User: My target is an SDR family NAD(P)-dependent oxidoreductase from Mycobacterium, possibly one domain of it: MSLIAPALPQTPARPADQPKLFLVMDAGSDAGYFAARALLAAGYSVAVSGRHVGQLSRVVHGYSASRVYAVAADSTDQAQVMKLIAAVEHRFGRAITSVIRGSSYNQTAI

The starting design is a 93-residue minibinder: DAAVIALLKVLQNLSLRGAKIFAKVVEYFAKKGLEKQIDFFIEEVAKKLKNPNMSLEEKKEVFRKALEKAKEEKKYPLSDKHFNERMSIVDNN

This is the structural model for those sequences.
């Protein structure tokens, strides 16, 4: 039972029966956060991962569990990444359209 | 899906500051229920982002031009109020 209802507006899911699913790794970083929020706002389903589950709460804020799923995983550990992908695809019942590494945005453009 | 391809291109070609601004604008479209304008904005930004080496000010100008195009759209035009709100996000960040 939830005692707190989110008041934040949400983008409706895309008209397709099952919106496309993205995995954003390193979503605890600011770059990963912004990428995940843009995807959610655009109407897609998003799984997010990072080393510290506490850093993922801001990503999921305001979206239902049918649109977003947060899982702790160390993206430098290939075995954890494989388990993460499997868990995400099982949770949503469909394949991940694309995997995005939030750390890739931390490449500084001069 | 053209909208997906455009979104991924935009995210790959933005720096951290650019991505912050872009996400704020897209979230503000979503907050107001402007779904058609979201897709249009993303696609216009994707067309105008020429390479990742554009300066932040050049990237912000891309966002401004995409918003101007959205205001001029015939089918789902962005209202003056919504245009001004999103321009403020770009100008103040």
């Amino acid at each position: 039972m939830s005692l707190i209802a989110p008041a934040l507006p949400q983008t409706p899911a895309r008209p397709a029966d099952q919106p496309k699913l993205f995995l954003v790794m390193d979503a605890g970083s600011d770059a990963g956060y912004f990428a995940a929020r843009a995807l959610l706002a655009a109407g897609y389903s998003v799984a997010v991962s990072g080393r510290h589950v506490g850093q993922l709460s801001r990503v999921v804020h305001g979206y239902s569990a049918s649109r977003v799923y947060a899982v702790a995983a160390d993206s430098t550990d290939q075995a954890q990444v494989m388990k993460l992908i499997a868990a995400v695809e099982h949770r949503f019942g469909r394949a991940i359209t694309s995997v995005i590494r939030g750390s890739s945005y931390n490449q500084t453009a001069i | 899906d053209a909208a997906v391809i455009a979104l991924l291109k935009v995210l790959q070609n933005l720096s951290l500051r650019g991505a912050k601004i872009f996400a704020k604008v897209v979230e503000y479209f979503a907050k107001k229920g402007l779904e058609k304008q979201i897709d249009f904005f993303i696609e216009e930004v994707a067309k105008k982002l020429k390479n990742p080496n554009m300066s932040l000010e050049e990237k912000k100008e891309v966002f401004r031009k995409a918003l101007e195009k959205a205001k001029e759209e015939k089918k789902y035009p962005l209202s003056d109020k919504h245009f001004n709100e999103r321009m403020s996000i770009v100008d103040n960040n």

How does it sit on the target?

Model: The binder's helix 1 lays V4, L7, L8 and L11 on a hydrophobic patch formed by target F22, A35, L39, Y44, I100 and Y105. Helix 2 follows a target helix, covering its F34, A38 and A41, and binder E27 forms a salt bridge with target R37. From helix 3, I38 touches target A42 and D39 pairs with target R14. However plausible, these structures and all the binding effects below are computed, not measured.

User: With that design as the reference, what does the binder mutation F83Y do in the first round?

Model: F83Y is predicted to leave binding about the same. Neither ring makes lasting contact with the target from this spot in helix 5, so the added hydroxyl has no evident partner. The reference stays.

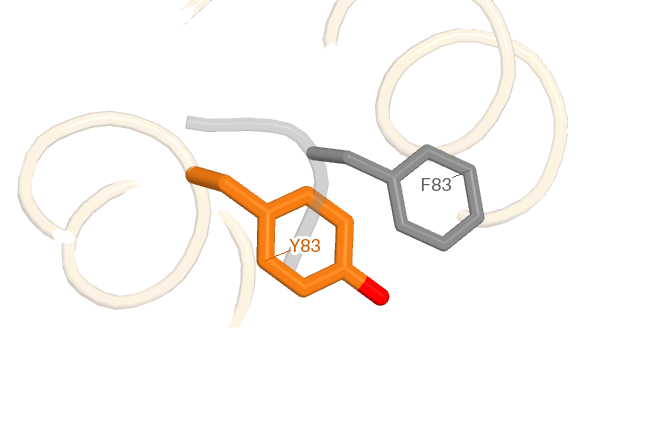
F83Y, with the old side chain gray and the new one orange; target residues, blue in close-ups, are too distant to be drawn here. Each close-up shows one of several predicted models, with close polar atoms joined by dashes; the description keeps to bonds found in a majority of the models.

User: What about E27Y, in helix 2?

Model: It is predicted to diminish binding and is not kept. Glutamate pairs with target R37 and rests against target A41. The variant cannot be placed reliably, but losing the negative charge is a likely cause.

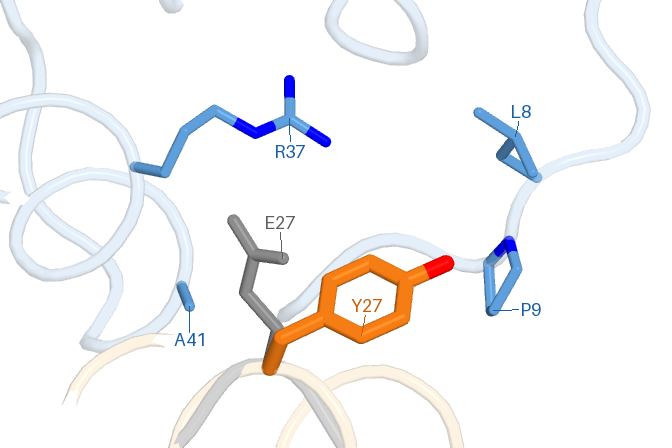
E27Y laid onto the reference pose, with target L8, P9, R37 and A41.

User: And V4L together with K20V?

Model: The pair is predicted to diminish binding sharply. In the reference, V4 in helix 1 nestles against target F22 and Y44, while binder K20 in helix 2 lies on target F34. Leucine might crowd its site, or valine might fall short of the ring, but the pose is uncertain and neither mutation can be singled out.

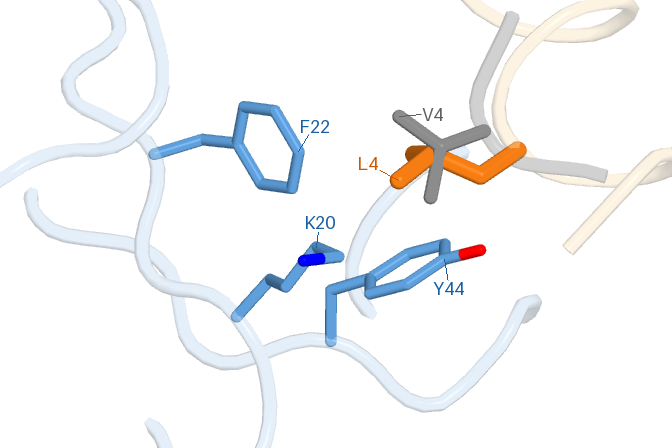
V4L with target K20, F22 and Y44.

User: How do L14F and F22Y fare together?

Model: They are expected to diminish binding greatly. Binder L14, in a loop, has no stable target contact, whereas binder F22 in helix 2 sits on target A38. Burying a new hydroxyl there could be costly, though with two mutations and no dependable pose, that is conjecture.

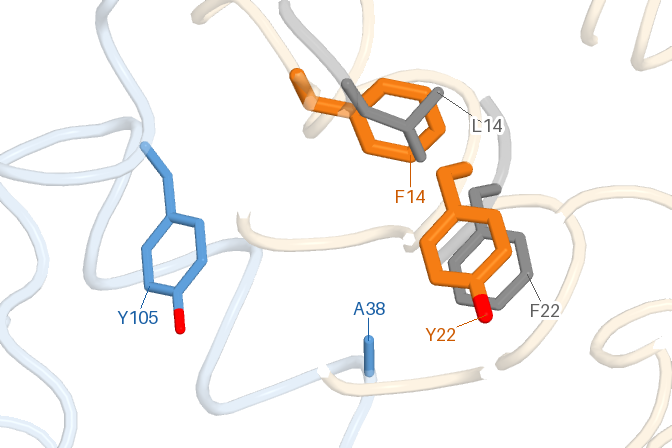
L14F and F22Y with target A38 and Y105.

User: What does K20W do?

Model: K20W is predicted to diminish binding severely. Lysine's slender, flexible chain lies against target F34, and a rigid indole may not fit the same space. Where the tryptophan would settle is unresolved.

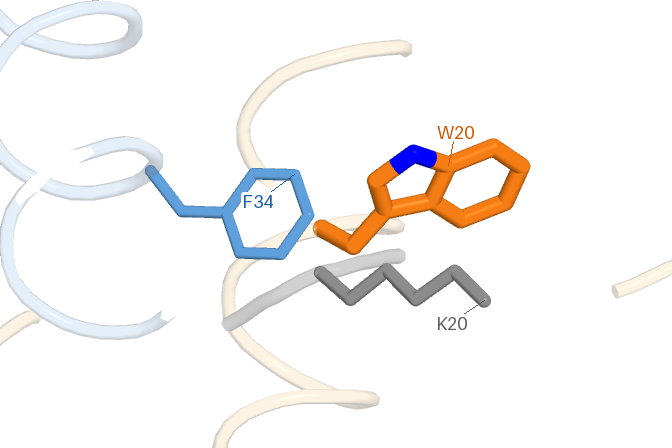
K20W with target F34.

User: And V26L, in helix 2?

Model: V26L is predicted to boost binding, and this design becomes the reference. Valine touches target A41, while the longer leucine reaches target A38. Binder R17 also gains contact with target I110, and binder A19 with target F34. Alanines leave room on a helix surface, and leucine probably fills it more fully.

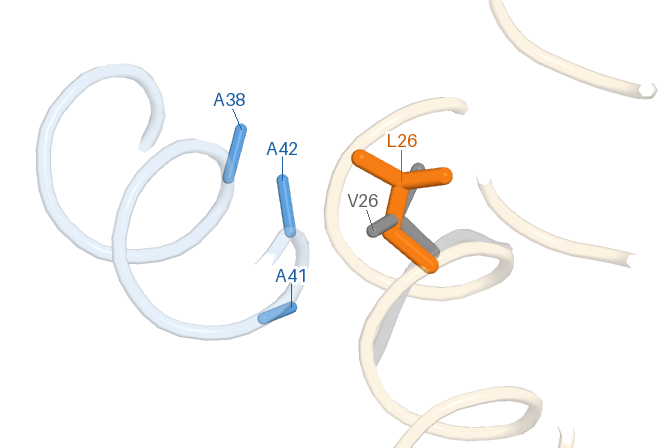
V26L with target A38, A41 and A42.

User: What happens with E35D, in helix 3?

Model: Predicted binding holds level, so E35 stays. Neither acid engages the target steadily. The model loses the contacts of binder R17, A19 and I38 with target I110, F34 and A42, respectively, which suggests that these particular touches count for little.

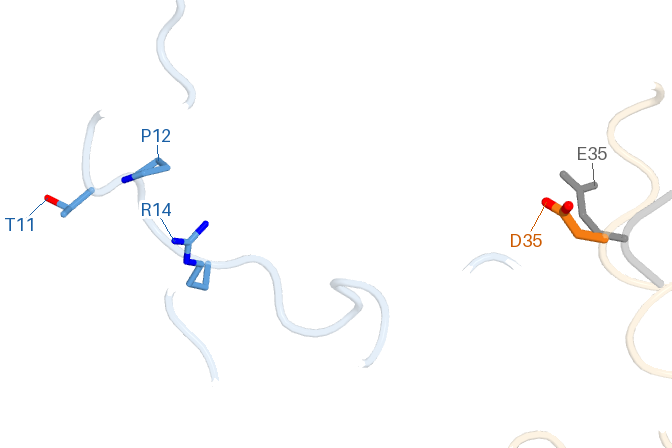
E35D with target T11, P12 and R14.

User: How about R17K, in helix 2?

Model: It makes little difference to predicted binding and is not adopted. Arginine leans on target I110 and lysine does not, another sign that this contact is dispensable.

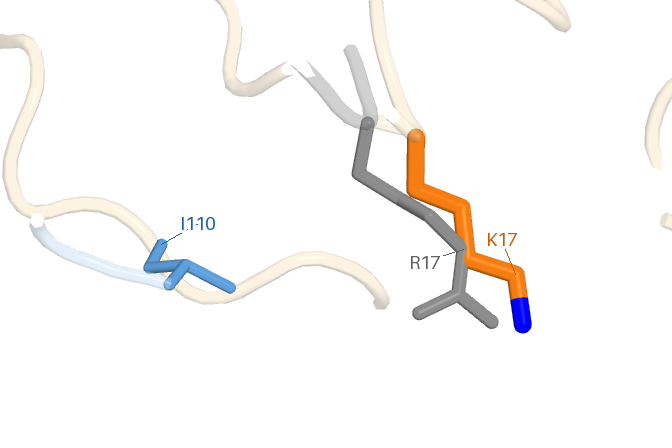
R17K with target I110.

User: And K20R?

Model: Binding is expected to stay much the same, and the reference is unchanged. Arginine lies on target F34 as lysine does. Both offer a long, flexible chain with a positive tip, chemistry that suits an aromatic face.

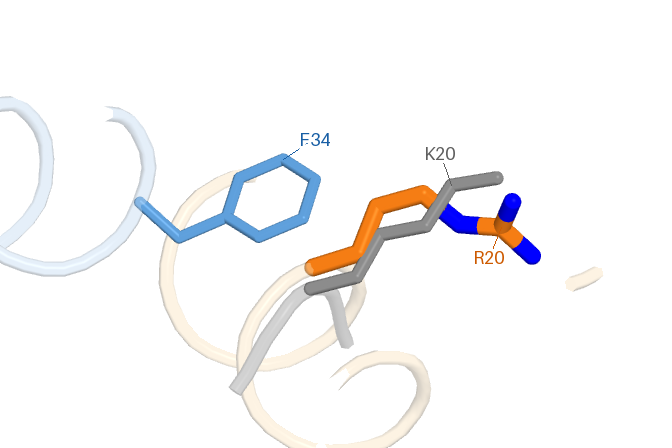
K20R with target F34.

User: What if K20R is combined with I38R?

Model: Together they are predicted to boost binding, and both enter the reference. Position 20 still rests on target F34. In helix 3, R38 keeps isoleucine's contact with target A42 and adds hydrogen bonds to the backbone of target A41 and A42. Binder A23 also meets target A38. Since K20R alone is neutral, I38R probably supplies the gain: backbone carbonyls exposed at the end of a helix are good partners for arginine.

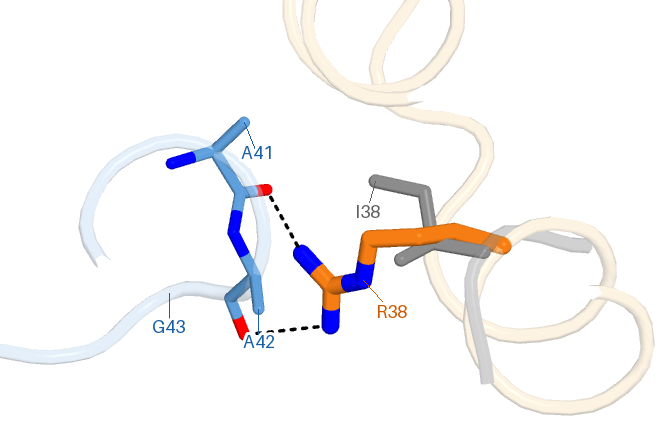
I38R with target A41, A42 and G43.

User: What does A19L, in helix 2, do?

Model: A19L is predicted to boost binding greatly and is carried forward. Alanine reaches only target F34, whereas leucine fits among target A31, F34, A35 and Y105, apparently filling a hydrophobic hollow. Nearby, binder L11 shifts its packing from target Y105 to target L39, and its backbone gains a hydrogen bond to that tyrosine.

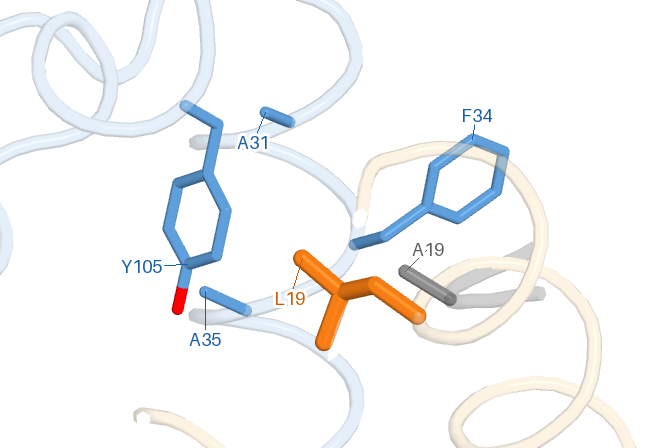
A19L with target A31, F34, A35 and Y105.

User: How does the round with F22G and E27K go?

Model: This pair is predicted to diminish binding heavily. Glycine gives up the ring's contact with target A38. Lysine loses the salt bridge to target R37, brings a like charge near it and only grazes target A41. Binder L19 also parts from target F34 and A35, and binder R38 loses its hydrogen bond to target A41. Either mutation could be responsible, or both.

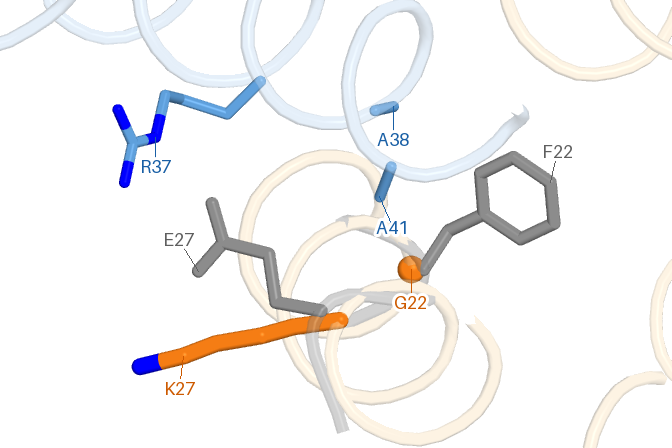
E27K and F22G with target R37, A38 and A41.

User: And E27D?

Model: Computed binding is essentially unchanged, so E27 remains. The shorter aspartate no longer lies against target R37 but keeps the salt bridge, suggesting that charge matters more here than length.

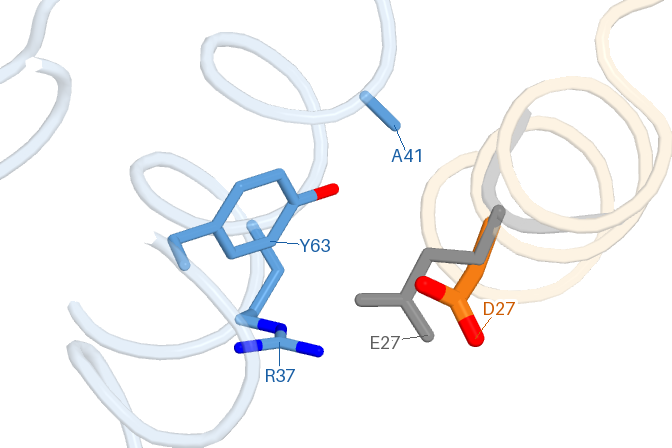
E27D with target R37, A41 and Y63.

User: What about S15T, in the loop before helix 2?

Model: No real change in binding is predicted, and the reference stands. Serine brushes target T108, A109 and I110, while threonine settles against target T108. That firmer touch on the target's tail seems to add little.

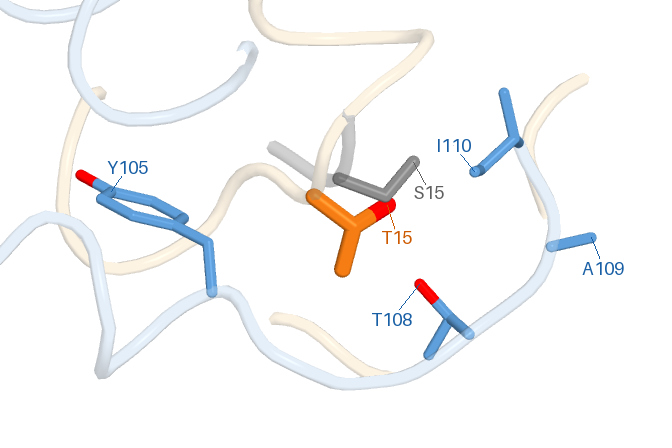
S15T with target Y105, T108, A109 and I110.

User: How does L11K, in helix 1, fare?

Model: It is predicted to diminish binding steeply. The backbone hydrogen bond to target Y105 survives, but the side chain leaves target L39 for target I100 and Y105, and binder L8 loses touch with target F22. The likely cost is placing a charge within a hydrophobic patch.

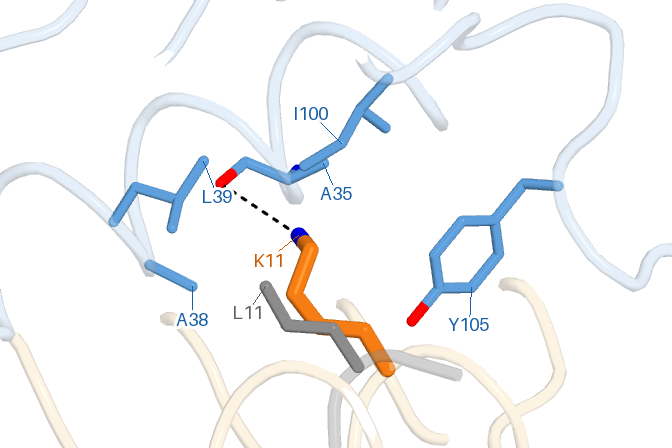
L11K with target A35, A38, L39, I100 and Y105.

User: And A30Y, in helix 2?

Model: Modelled binding stays about level, so alanine is retained. Tyrosine keeps the contact with target A41 and also reaches target Y63. There appears to be room for a ring, but an extra contact need not bring a benefit.

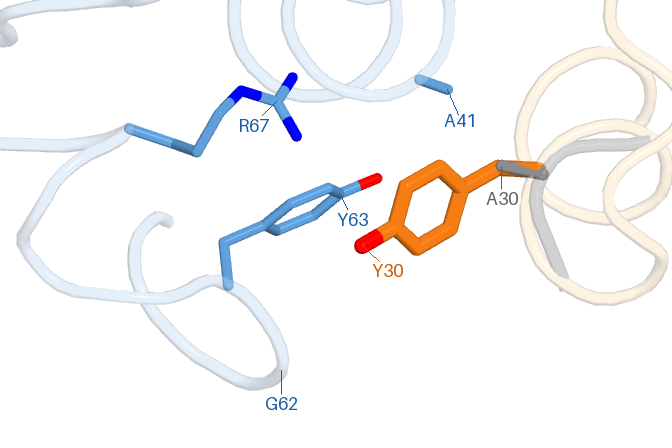
A30Y with target A41, G62, Y63 and R67.

User: What does E27W do?

Model: E27W is expected to diminish binding greatly. Tryptophan forfeits both the salt bridge and the packing with target R37, and merely skims target A41. Binder V4 also loses target F22. Alongside the tyrosine and aspartate results, this points to a need for negative charge that bulk cannot replace.

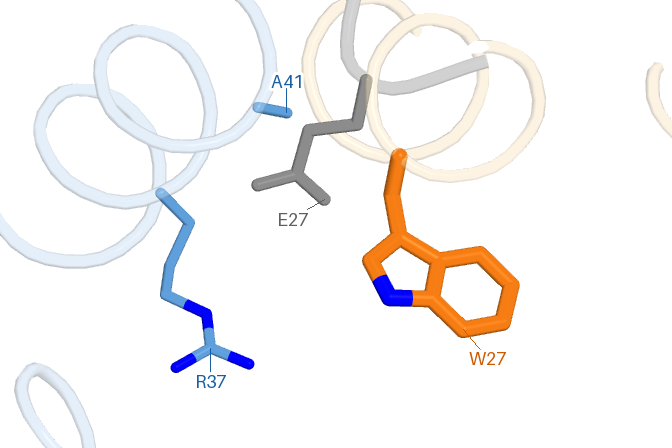
E27W with target R37 and A41.

User: What about L19K with R20G?

Model: These mutations are predicted to diminish binding sharply. Binder K19 still touches target F34 and Y105, and hydrogen bonds to the latter's backbone, but lacks leucine's contacts with target A31 and A35. Binder G20 scarcely reaches target F34. Binder L11 moves from target L39 to target A35 and Y105, losing its backbone hydrogen bond. A charge in the hollow and a less covered ring may both hurt, but this round cannot separate them.

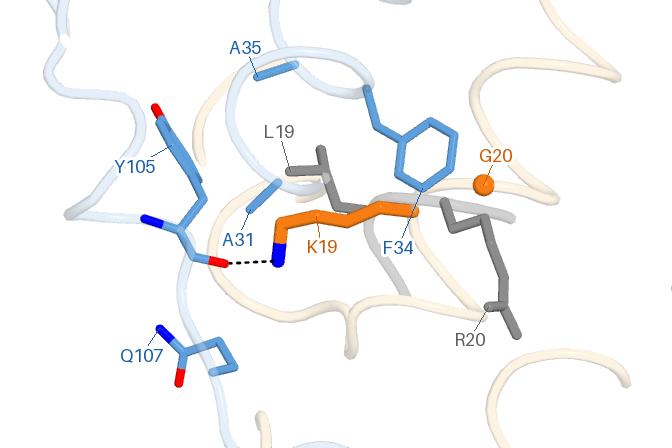
L19K and R20G with target A31, F34, A35, Y105 and Q107.

User: And R17M with L19W?

Model: The prediction is that they diminish binding by a wide margin. Methionine drops arginine's faint contact with target I110, while tryptophan touches the same target residues as leucine. However, binder L11 loses its hydrogen bond to target Y105, and binder A23 loses target F34. An oversized ring may be wedging the surfaces apart, though R17M could contribute too.

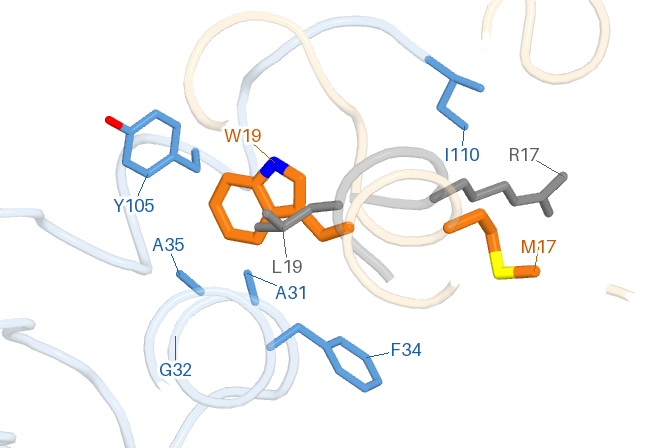
L19W and R17M with target A31, G32, F34, A35, Y105 and I110.

User: Which design ranks best overall?

Model: The one carrying A19L, K20R, V26L and I38R, which is predicted to bind far better than the start and has a confidently modelled interface: DAAVIALLKVLQNLSLRGLRIFAKVLEYFAKKGLEKQRDFFIEEVAKKLKNPNMSLEEKKEVFRKALEKAKEEKKYPLSDKHFNERMSIVDNN

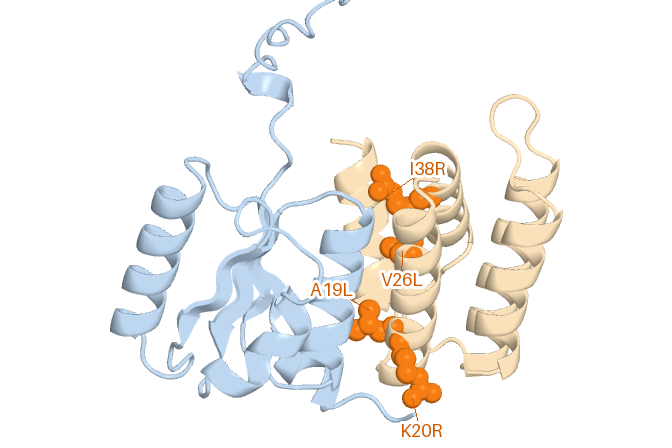
The whole final complex, with the target pale blue, the binder pale orange and the side chains that differ from the start as orange spheres.

User: So what does this target want from a binder?

Model: The predictions favor a closely fitted hydrophobic core. On binder helix 1, V4, L7, L8 and L11 cover the patch around target F22, L39, Y44 and I100. On helix 2, L16, L19, F22, A23 and L26 cover the target helix from its A31 to its A38, with leucine preferred to alanine at 19 and to valine at 26.

Around that core, they favor lysine or arginine at binder position 20 against target F34, an acid at 27 for target R37, and arginine at 38 for the backbone of target A41 and A42. Binder positions 15, 17, 30, 35 and 83 accept the single mutations tried without gaining from them.

The predictions argue against lysine at 11, tryptophan at 20 and losing the acid at 27. Lysine or tryptophan at 19, and glycine or tyrosine at 22, also look risky, although that evidence comes only from paired mutations.